The target was a DNA-directed DNA polymerase from Betaproteobacteria, possibly a single domain of it.

Target sequence: MTQVVFFTGVVDRLGFVQRLLRKKYREGARVAVYGPAAVLSRLDNQLWTADPLEFLPHIRVRETTAPAPWLCEHTPIWLLDQPRPELGCDTAVNLGWDDVPALLGHTRLAEVIGLGDEERRAGRQRWRAYEAQGCTLQHLPQNA

Starting minibinder sequence: GLTPEEHAQYHERFMWAYGVLRRLRSGEPVEPDWIARPDEIAELVEALRRRLVAAGDEEVARLP

Modelled complex:
């Protein structure tokens, strides 16, 4: 069953995710990042405009067309607005997508929750859904 | 100097970016977002090349 970690009280969600992705990249993980399209577009832009020596290979998928095989093989980070199990990502990072069944298709899930009331409310709903599914849950407050 | 782990990671990033740039320039099918970022991709490739060449990476030094 999926192992879920909630990072809460995150002031700068996109900066936090970039640091988390860098850690996962160094570990050799394959990561799917989910969220609303506007959030994923902003993250994509930040990843491309970061210092080139800190750049993380990634693809923002906007089409239903399957990516070329060499891209699937060699790309560790995927920004997704729908599930793509063929990419073989063992880790998911959630920036506000509410499709719990799709999120639970991964071995590990990181929930990144900011300070907004809507983010916190939606996060509590997903926590309860994960709890009902018997997931391992961990809560790591970031501003305590 | 780069540690062996740092060198391996920069080399991997370079090969990914170089592969993207080659496909973009050859007109092969690529992700639409890459078509919108040709300067960023080229800059990324050259920044990584400079760092790897300075660290003695002869393979990268020989790529066009």
């Amino acid at each position: 069953m999926t192992q879920v970690v909630f990072f809460t009280g995150v002031v700068d969600r996109l900066g936090f995710v970039q640091r988390l992705l860098r850690k996962k990249y160094r570990e050799g993980a394959r990561v799917a990042v989910y969220g609303p399209a506007a959030v994923l577009s902003r993250l994509d832009n930040q990843l491309w405009t970061a210092d080139p020596l800190e750049f993380l290979p990634h693809i923002r998928v906007r089409e239903t067309t399957a990516p070329a095989p060499w891209l699937c093989e060699h790309t560790p980070i995927w920004l997704l607005d729908q599930p793509r199990p063929e990419l073989g990502c063992d880790t998911a990072v959630n920036l506000g997508w509410d499709d719990v069944p799709a999120l639970l298709g991964h071995t590990r899930l990181a929930e990144v929750i900011g300070l907004g009331d809507e983010e916190r409310r939606a996060g509590r709903q997903r926590w309860r859904a994960y709890e009902a599914q018997g997931c391992t849950l961990q809560h790591l407050p970031q501003n305590a | 100097g780069l540690t062996p782990e740092e060198h391996a990671q920069y080399h991997e990033r370079f090969m990914w970016a170089y592969g993207v740039l080659r496909r973009l320039r050859s007109g092969e099918p690529v992700e639409p977002d890459w078509i919108a970022r040709p300067d960023e991709i080229a800059e990324l490739v050259e920044a990584l090349r400079r760092r790897l060449v300075a660290a003695g990476d002869e393979e990268v030094a020989r790529l066009p």

All structures and binding changes described here were predicted by computation, not measured.

Trial 1, Q9→I, left computed binding about level with the starting design, which remained the parent. Q9, in the binder's first helix, had rested against target Y25 and R26, whereas isoleucine only grazed them. Binder R13 traded its packing against target Y25 for F55, and binder E40 reached target W48, so the gains and losses may have cancelled.

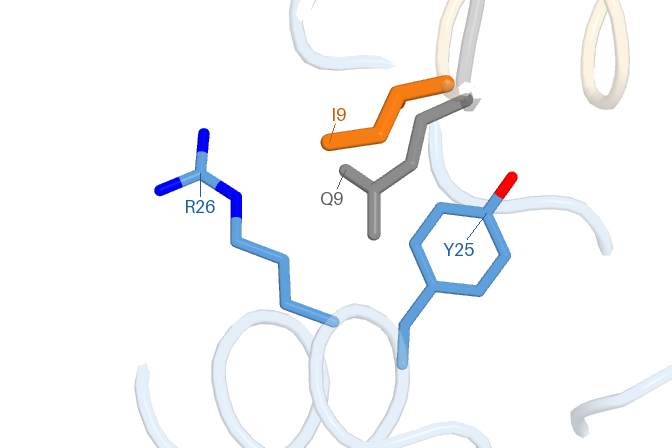
Q9→I beside target Y25 and R26, with the old side chain in gray, the new one in orange and target residues in blue. Here and below, any dashes link polar atoms that lie close in one sampled model; the discussion ignores those that don't recur across predictions.

Trial 2 made R23→N + R51→I, and computed binding went down sharply. In the parent, R23 in the first helix lay against target W70, and R51 in the second against target L53. The variant could not be placed reliably on the target. Shorter side chains may have failed to reach these partners, but neither mutation could be blamed separately.

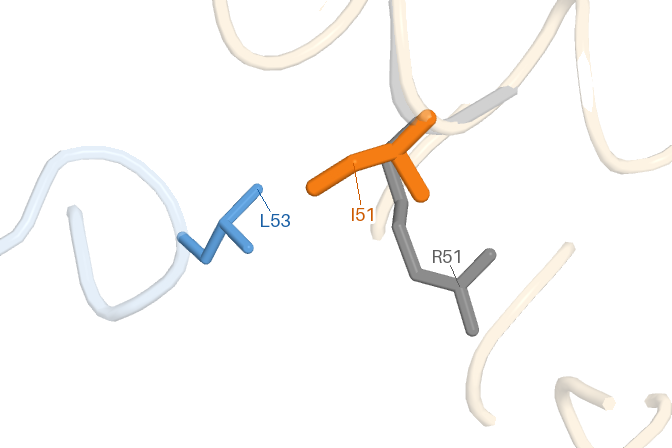
R51→I near target L53, with the variant overlaid on the parent's pose.

In trial 3, W16→Y + I41→W had a strongly negative predicted effect. W16, in the first helix, had nestled among target W48, F55, P57 and H58 and hydrogen-bonded to T75. Binder I41 met the same W48 from the second helix. No dependable binding mode emerged, perhaps because shrinking one side chain and enlarging the other spoiled their joint fit around that tryptophan.

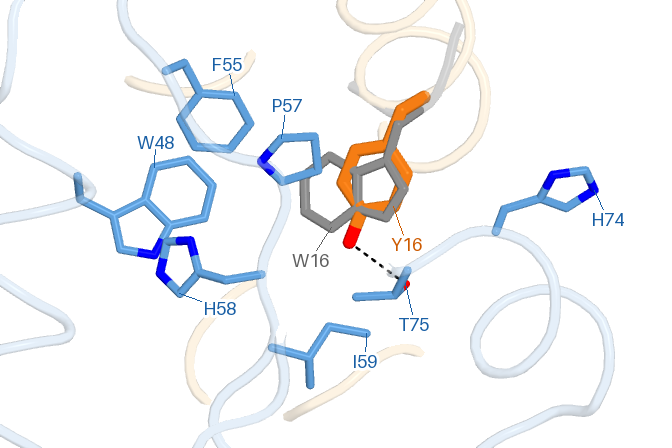
W16→Y among target W48, F55, P57, H58 and T75.

With Y10→P + E40→V in trial 4, computed binding went far down. Y10 had covered target L53, while E40, in the second helix, had no lasting partner. The variant's position was uncertain. Proline lacks both the aromatic ring and a backbone amide hydrogen, so damage to the first helix was a plausible cause, though the valine may have contributed.

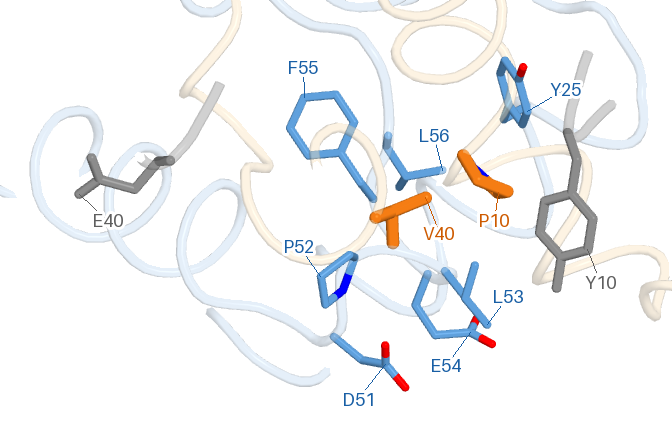
Y10→P + E40→V overlaid on the parent's pose, near target Y25, P52, L53 and F55.

Trial 5 combined R13→F + D33→Q, and the predicted effect was large and negative. From the first helix, R13 had touched target Y25 and P57 and hydrogen-bonded to the backbone of L53 and F55, bonds that a phenyl ring cannot make. Binder D33, early in the second helix, sat near the like-charged target D44 but formed a salt bridge with target R62. The variant had no trustworthy pose, and the lost polar interactions may have outweighed any relief from repulsion.

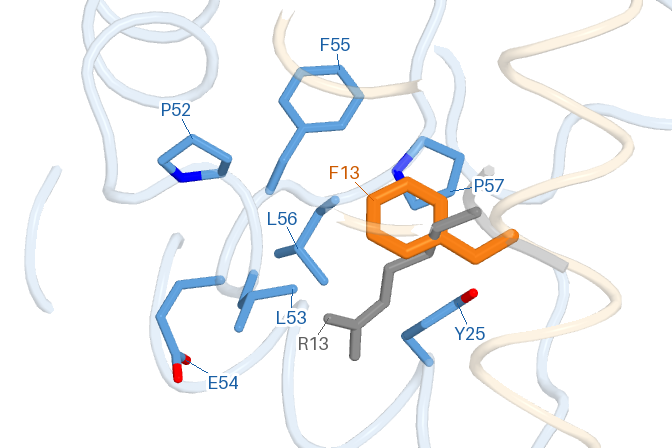
R13→F with target Y25, L53, F55 and P57.

Trial 6, L44→W, sent computed binding steeply down. L44, in the second helix, had occupied a hydrophobic patch formed by target W48, P52 and F55. With tryptophan there, the binder found no convincing placement. Since both residues are hydrophobic, the likeliest explanation was that the indole was too large for the space.

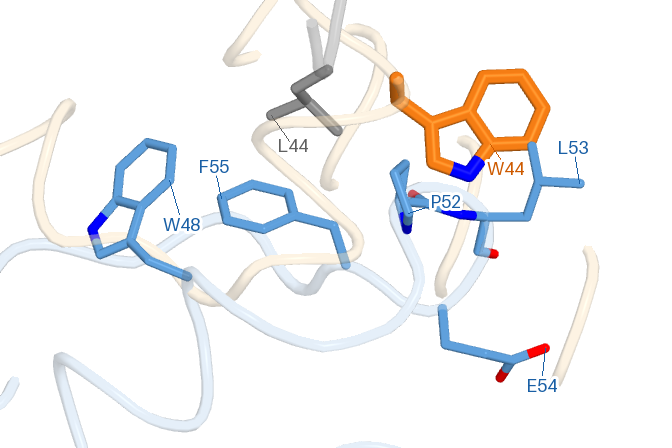
L44→W superimposed on the parent's pose beside target W48, P52 and F55.

Trial 7, L44→I, sent computed binding up, and this variant became the parent. Isoleucine met the same target residues as leucine: W48, P52 and F55. Elsewhere, binder Q9 gained a hydrogen bond to the backbone of target R26, and binder E43 came against target P52. The unchanged partners explained little, but a side chain of equal size that branches nearer the backbone may have seated the helix better.

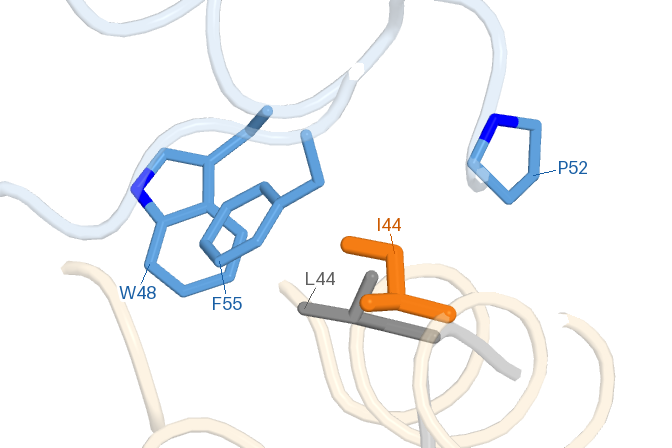
L44→I against target W48, P52 and F55.

For W34→L + E40→R in trial 8, the predicted effect was positive, and both mutations were carried forward. Near the start of the second helix, W34 had contacted target W48 and L71, while leucine lay against I59, T65 and P67. Binder E40 had only brushed target W48 and T49, but arginine leaned on T49 and hydrogen-bonded to the backbone of W48 and A50. Arginine can donate to backbone carbonyls as glutamate cannot, a plausible advantage, although its share of the gain was not isolated.

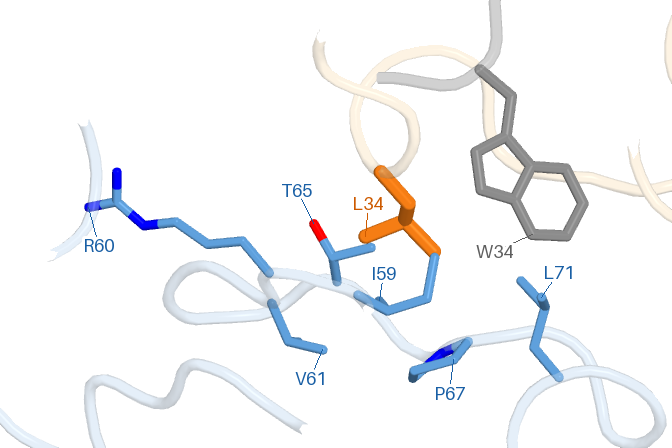
W34→L near target I59, T65, P67 and L71, with the earlier binder overlaid on the variant's pose.

Trial 9 introduced L34→Q + E43→W, and computed binding went down a long way. The parent's L34 had touched target I59, T65 and P67, and its E43, farther along the second helix, had touched target P52. The new complex was too uncertain to interpret. A polar amide on a mostly nonpolar surface, an indole crowding P52, or both could have been responsible.

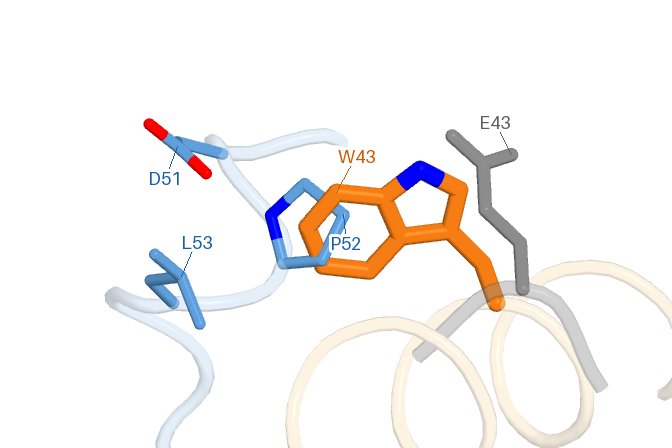
E43→W laid over the parent's pose near target D51, P52 and L53.

In trial 10, E12→R + P29→L had a positive predicted effect, making this variant the parent. E12, in the first helix, had hydrogen-bonded to target Y25. Arginine bonded to that residue's backbone and also lay against it, as suits a long chain with a polar tip. In the binder's connecting loop, P29 had scarcely reached target A68, whereas leucine made a hydrophobic contact with L71. Nearby, binder E31 gained contacts with target I59 and L71 and a hydrogen bond to the A68 backbone. Together these gains apparently outweighed binder Q9's loss of hydrogen bonds to target Y25 and R26.

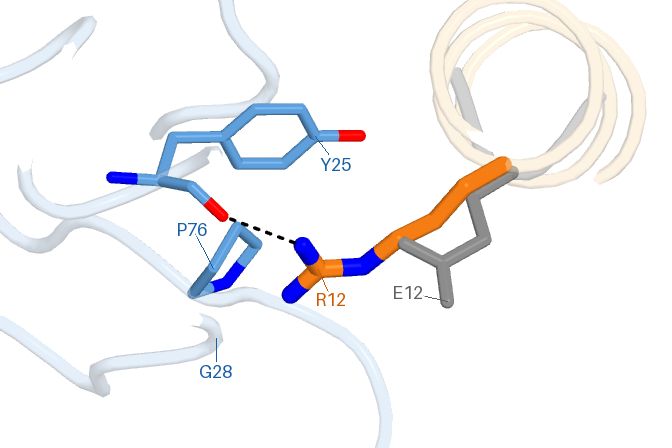
E12→R beside target Y25, G28 and P76.

Trial 11 paired R23→I + P32→R, with a heavily negative predicted effect. Isoleucine kept R23's contact with target W70 and added L71. P32, at the start of the second helix, had rested on target E63, but arginine found no stable partner. The binder shifted, and its V20, L29 and E31 lost their contacts with target W70, L71 and I59, respectively. Proline's rigidity may have been holding the adjoining loop in place, though this pair could not establish that.

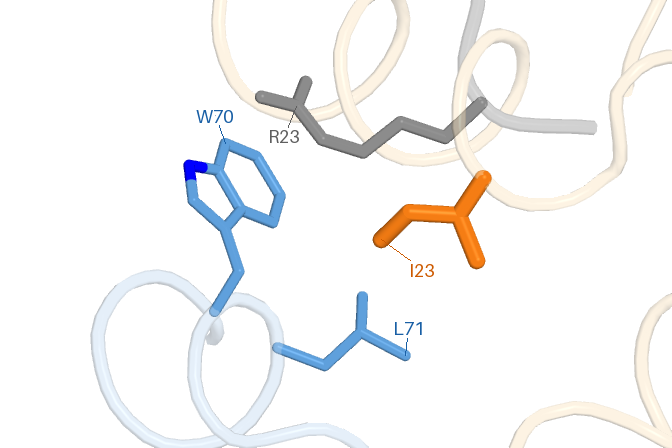
R23→I next to target W70 and L71.

After R23→L + L34→W in trial 12, computed binding went down. Leucine at 23 still touched target W70. In this parent L34 met target W48, I59 and L71, and tryptophan gave up W48 while adding A66 and P67. Binder I35 picked up target W48, but binder V20 left target W70, and binder E31 lost its hold on target I59 and the A68 backbone. The result agreed with trial 8 in favoring leucine at 34, although a second mutation clouded both comparisons.

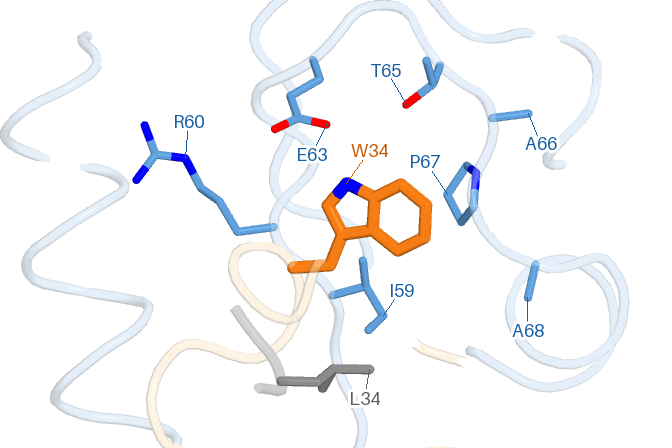
L34→W near target I59, A66 and P67, with the parent overlaid on the variant's pose.

Trial 13, R13→W + W16→Y, took computed binding far down. Tryptophan at 13 spread across target Y25, L53, E54, F55 and P57 and hydrogen-bonded to Y25, but lacked arginine's bonds to the L53 and F55 backbone. Tyrosine at 16 preserved the bond to target T75 while losing W48 and H58. Binder Q9, R12 and E31 also shed contacts. Broad aromatic coverage at 13 seemingly could not compensate for the missing backbone bonds and the smaller ring at 16.

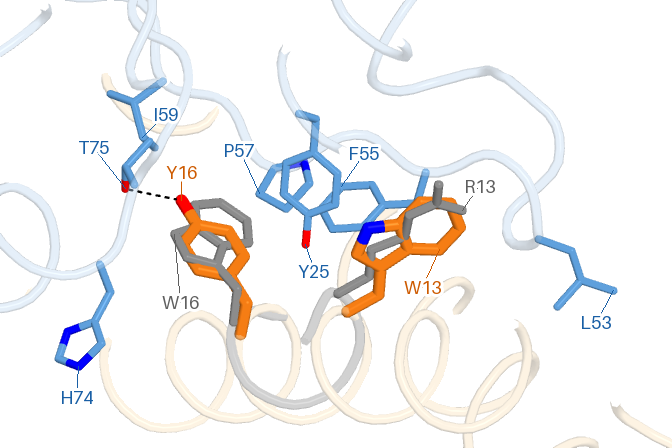
R13→W + W16→Y among target Y25, L53, F55, P57 and T75.

Trial 14 made A47→E, and the predicted effect was roughly neutral, so the parent was kept. Alanine and glutamate both touched target P52 from the second helix. The longer, charged side chain added no partner, suggesting that this position had spare room but offered little to a carboxylate.

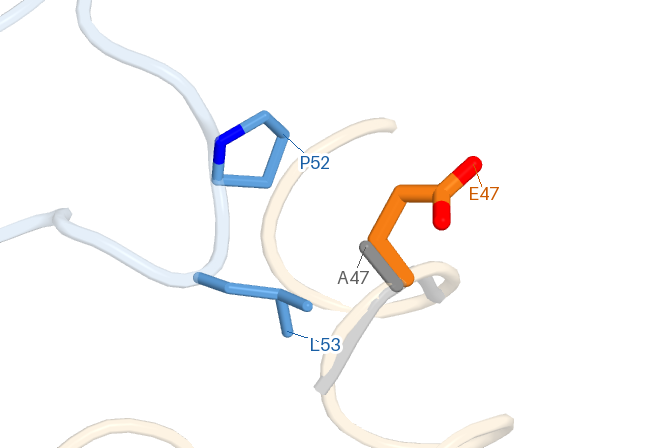
A47→E alongside target P52 and L53.

With P32→N in trial 15, computed binding went down. Asparagine lost proline's contact with target E63, and the neighboring binder E31 let go of target I59, L71 and the A68 backbone. New contacts from binder W16, L34 and I35 evidently did not make up the difference. This single mutation showed that proline mattered to the prediction, probably through both its own contact and its restraint of the junction between loop and helix.

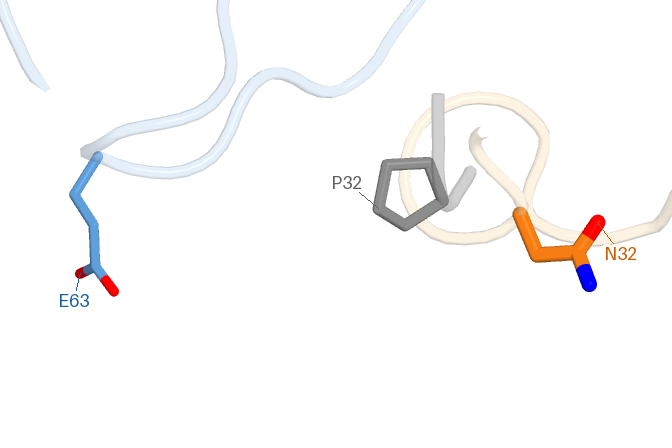
P32→N near target E63.

In trial 16, H7→R + Q9→S left computed binding essentially unchanged, and neither mutation was retained. Position 7, early in the first helix, made no consistent contact as either residue. Serine at 9 lost glutamine's contact with target R26 and only skimmed Y25, and binder R12 no longer lay against that tyrosine. As in trial 1, the glutamine appeared dispensable.

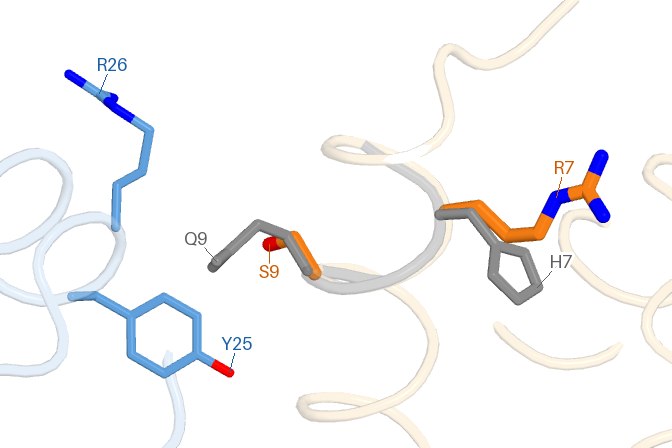
H7→R + Q9→S with target Y25 and R26.

For trial 17, R12→F + W16→L, the predicted effect was strongly negative. Phenylalanine touched target Y25 and P76 but could not reproduce arginine's hydrogen bond to the Y25 backbone. Leucine at 16 kept target P57, W70 and H74, yet lost W48, F55, H58 and all interaction with T75. Binder Q9, E31 and P32 lost contacts too. An underfilled tryptophan site was a likely contributor, though its cost could not be separated from that at 12.

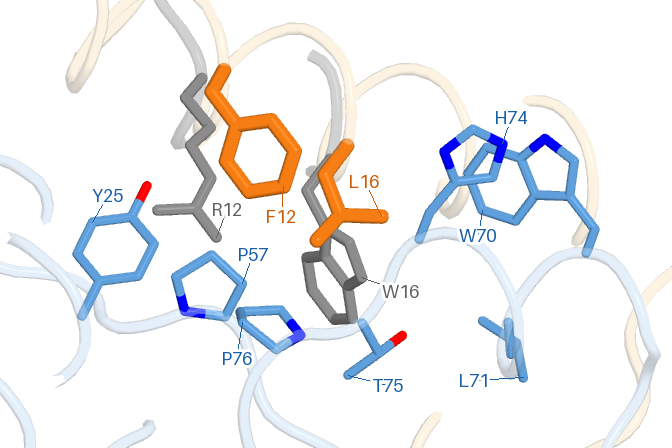
R12→F + W16→L amid target Y25, P57, W70, H74, T75 and P76.

Trial 18 joined Q9→S + P32→E, and computed binding went down. Serine again gave up target R26 for a glancing touch on Y25, while glutamate left target E63 and hardly reached T65. Binder E31 once more lost target I59 and its bond to the A68 backbone. Because Q9→S had been tolerated in trial 16 and P32→N alone had been harmful, removal of the proline was the more probable cause.

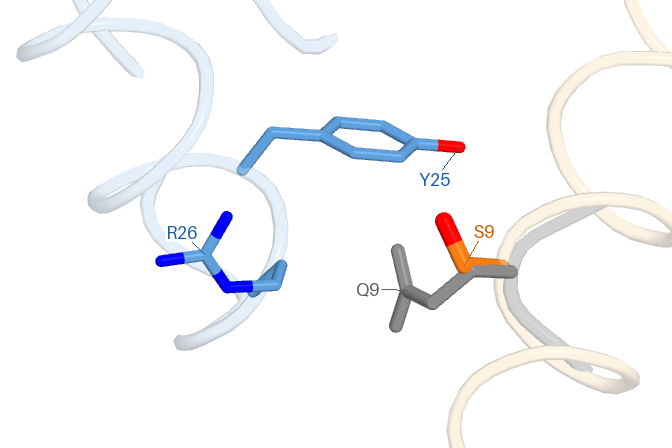
Q9→S beside target Y25 and R26.

The best design overall was the variant from trial 10, carrying E12→R + P29→L + W34→L + E40→R + L44→I. Its computed binding was far above that of the starting design, and its interface was predicted with confidence.

Final sequence: GLTPEEHAQYHRRFMWAYGVLRRLRSGELVEPDLIARPDRIAEIVEALRRRLVAAGDEEVARLP

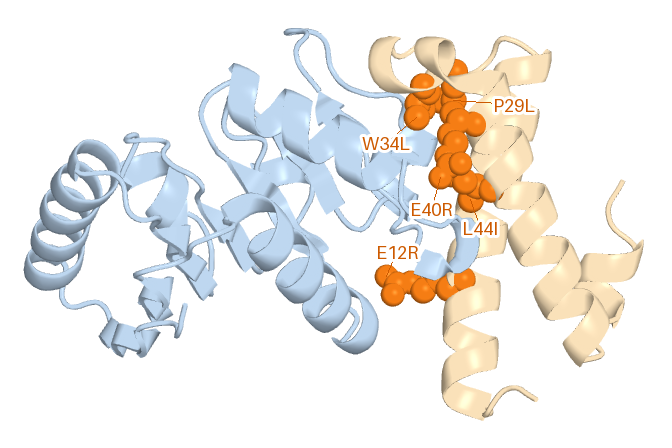
The whole final complex, with the target in pale blue, the binder in pale orange and side chains that differ from the start as orange spheres.

The predictions favored a binder that covered the hydrophobic surface around target W48, P52, F55 and P57 with closely sized side chains. Binder W16 was central, spanning much of that surface and hydrogen-bonding to target T75. Isoleucine was preferred at binder position 44, with I41 also resting on target W48, and binder Y10, L48 and R51 covering target L53. Toward target I59 and L71, the favored arrangement had leucines at binder positions 29 and 34 and proline at 32, with E31 reaching the target's A68 backbone.

Around this core, the predictions favored arginines that could hydrogen-bond to the target backbone: binder R12 to target Y25, binder R13 to target L53 and F55, and binder R40 to target W48, T49 and A50. The evidence for these arginines, the leucines and W16 came from paired mutations, so it was less direct than that for I44 and P32. Binder positions 7, 9 and 47 tolerated the substitutions tried without benefit.

The clearest things to avoid in the binder were tryptophan at 44 and replacement of proline at 32. Computed binding also went down in every pair that shrank W16, made position 12 or 13 aromatic, replaced R23, put proline at 10, or exchanged L34 for a polar or bulkier residue.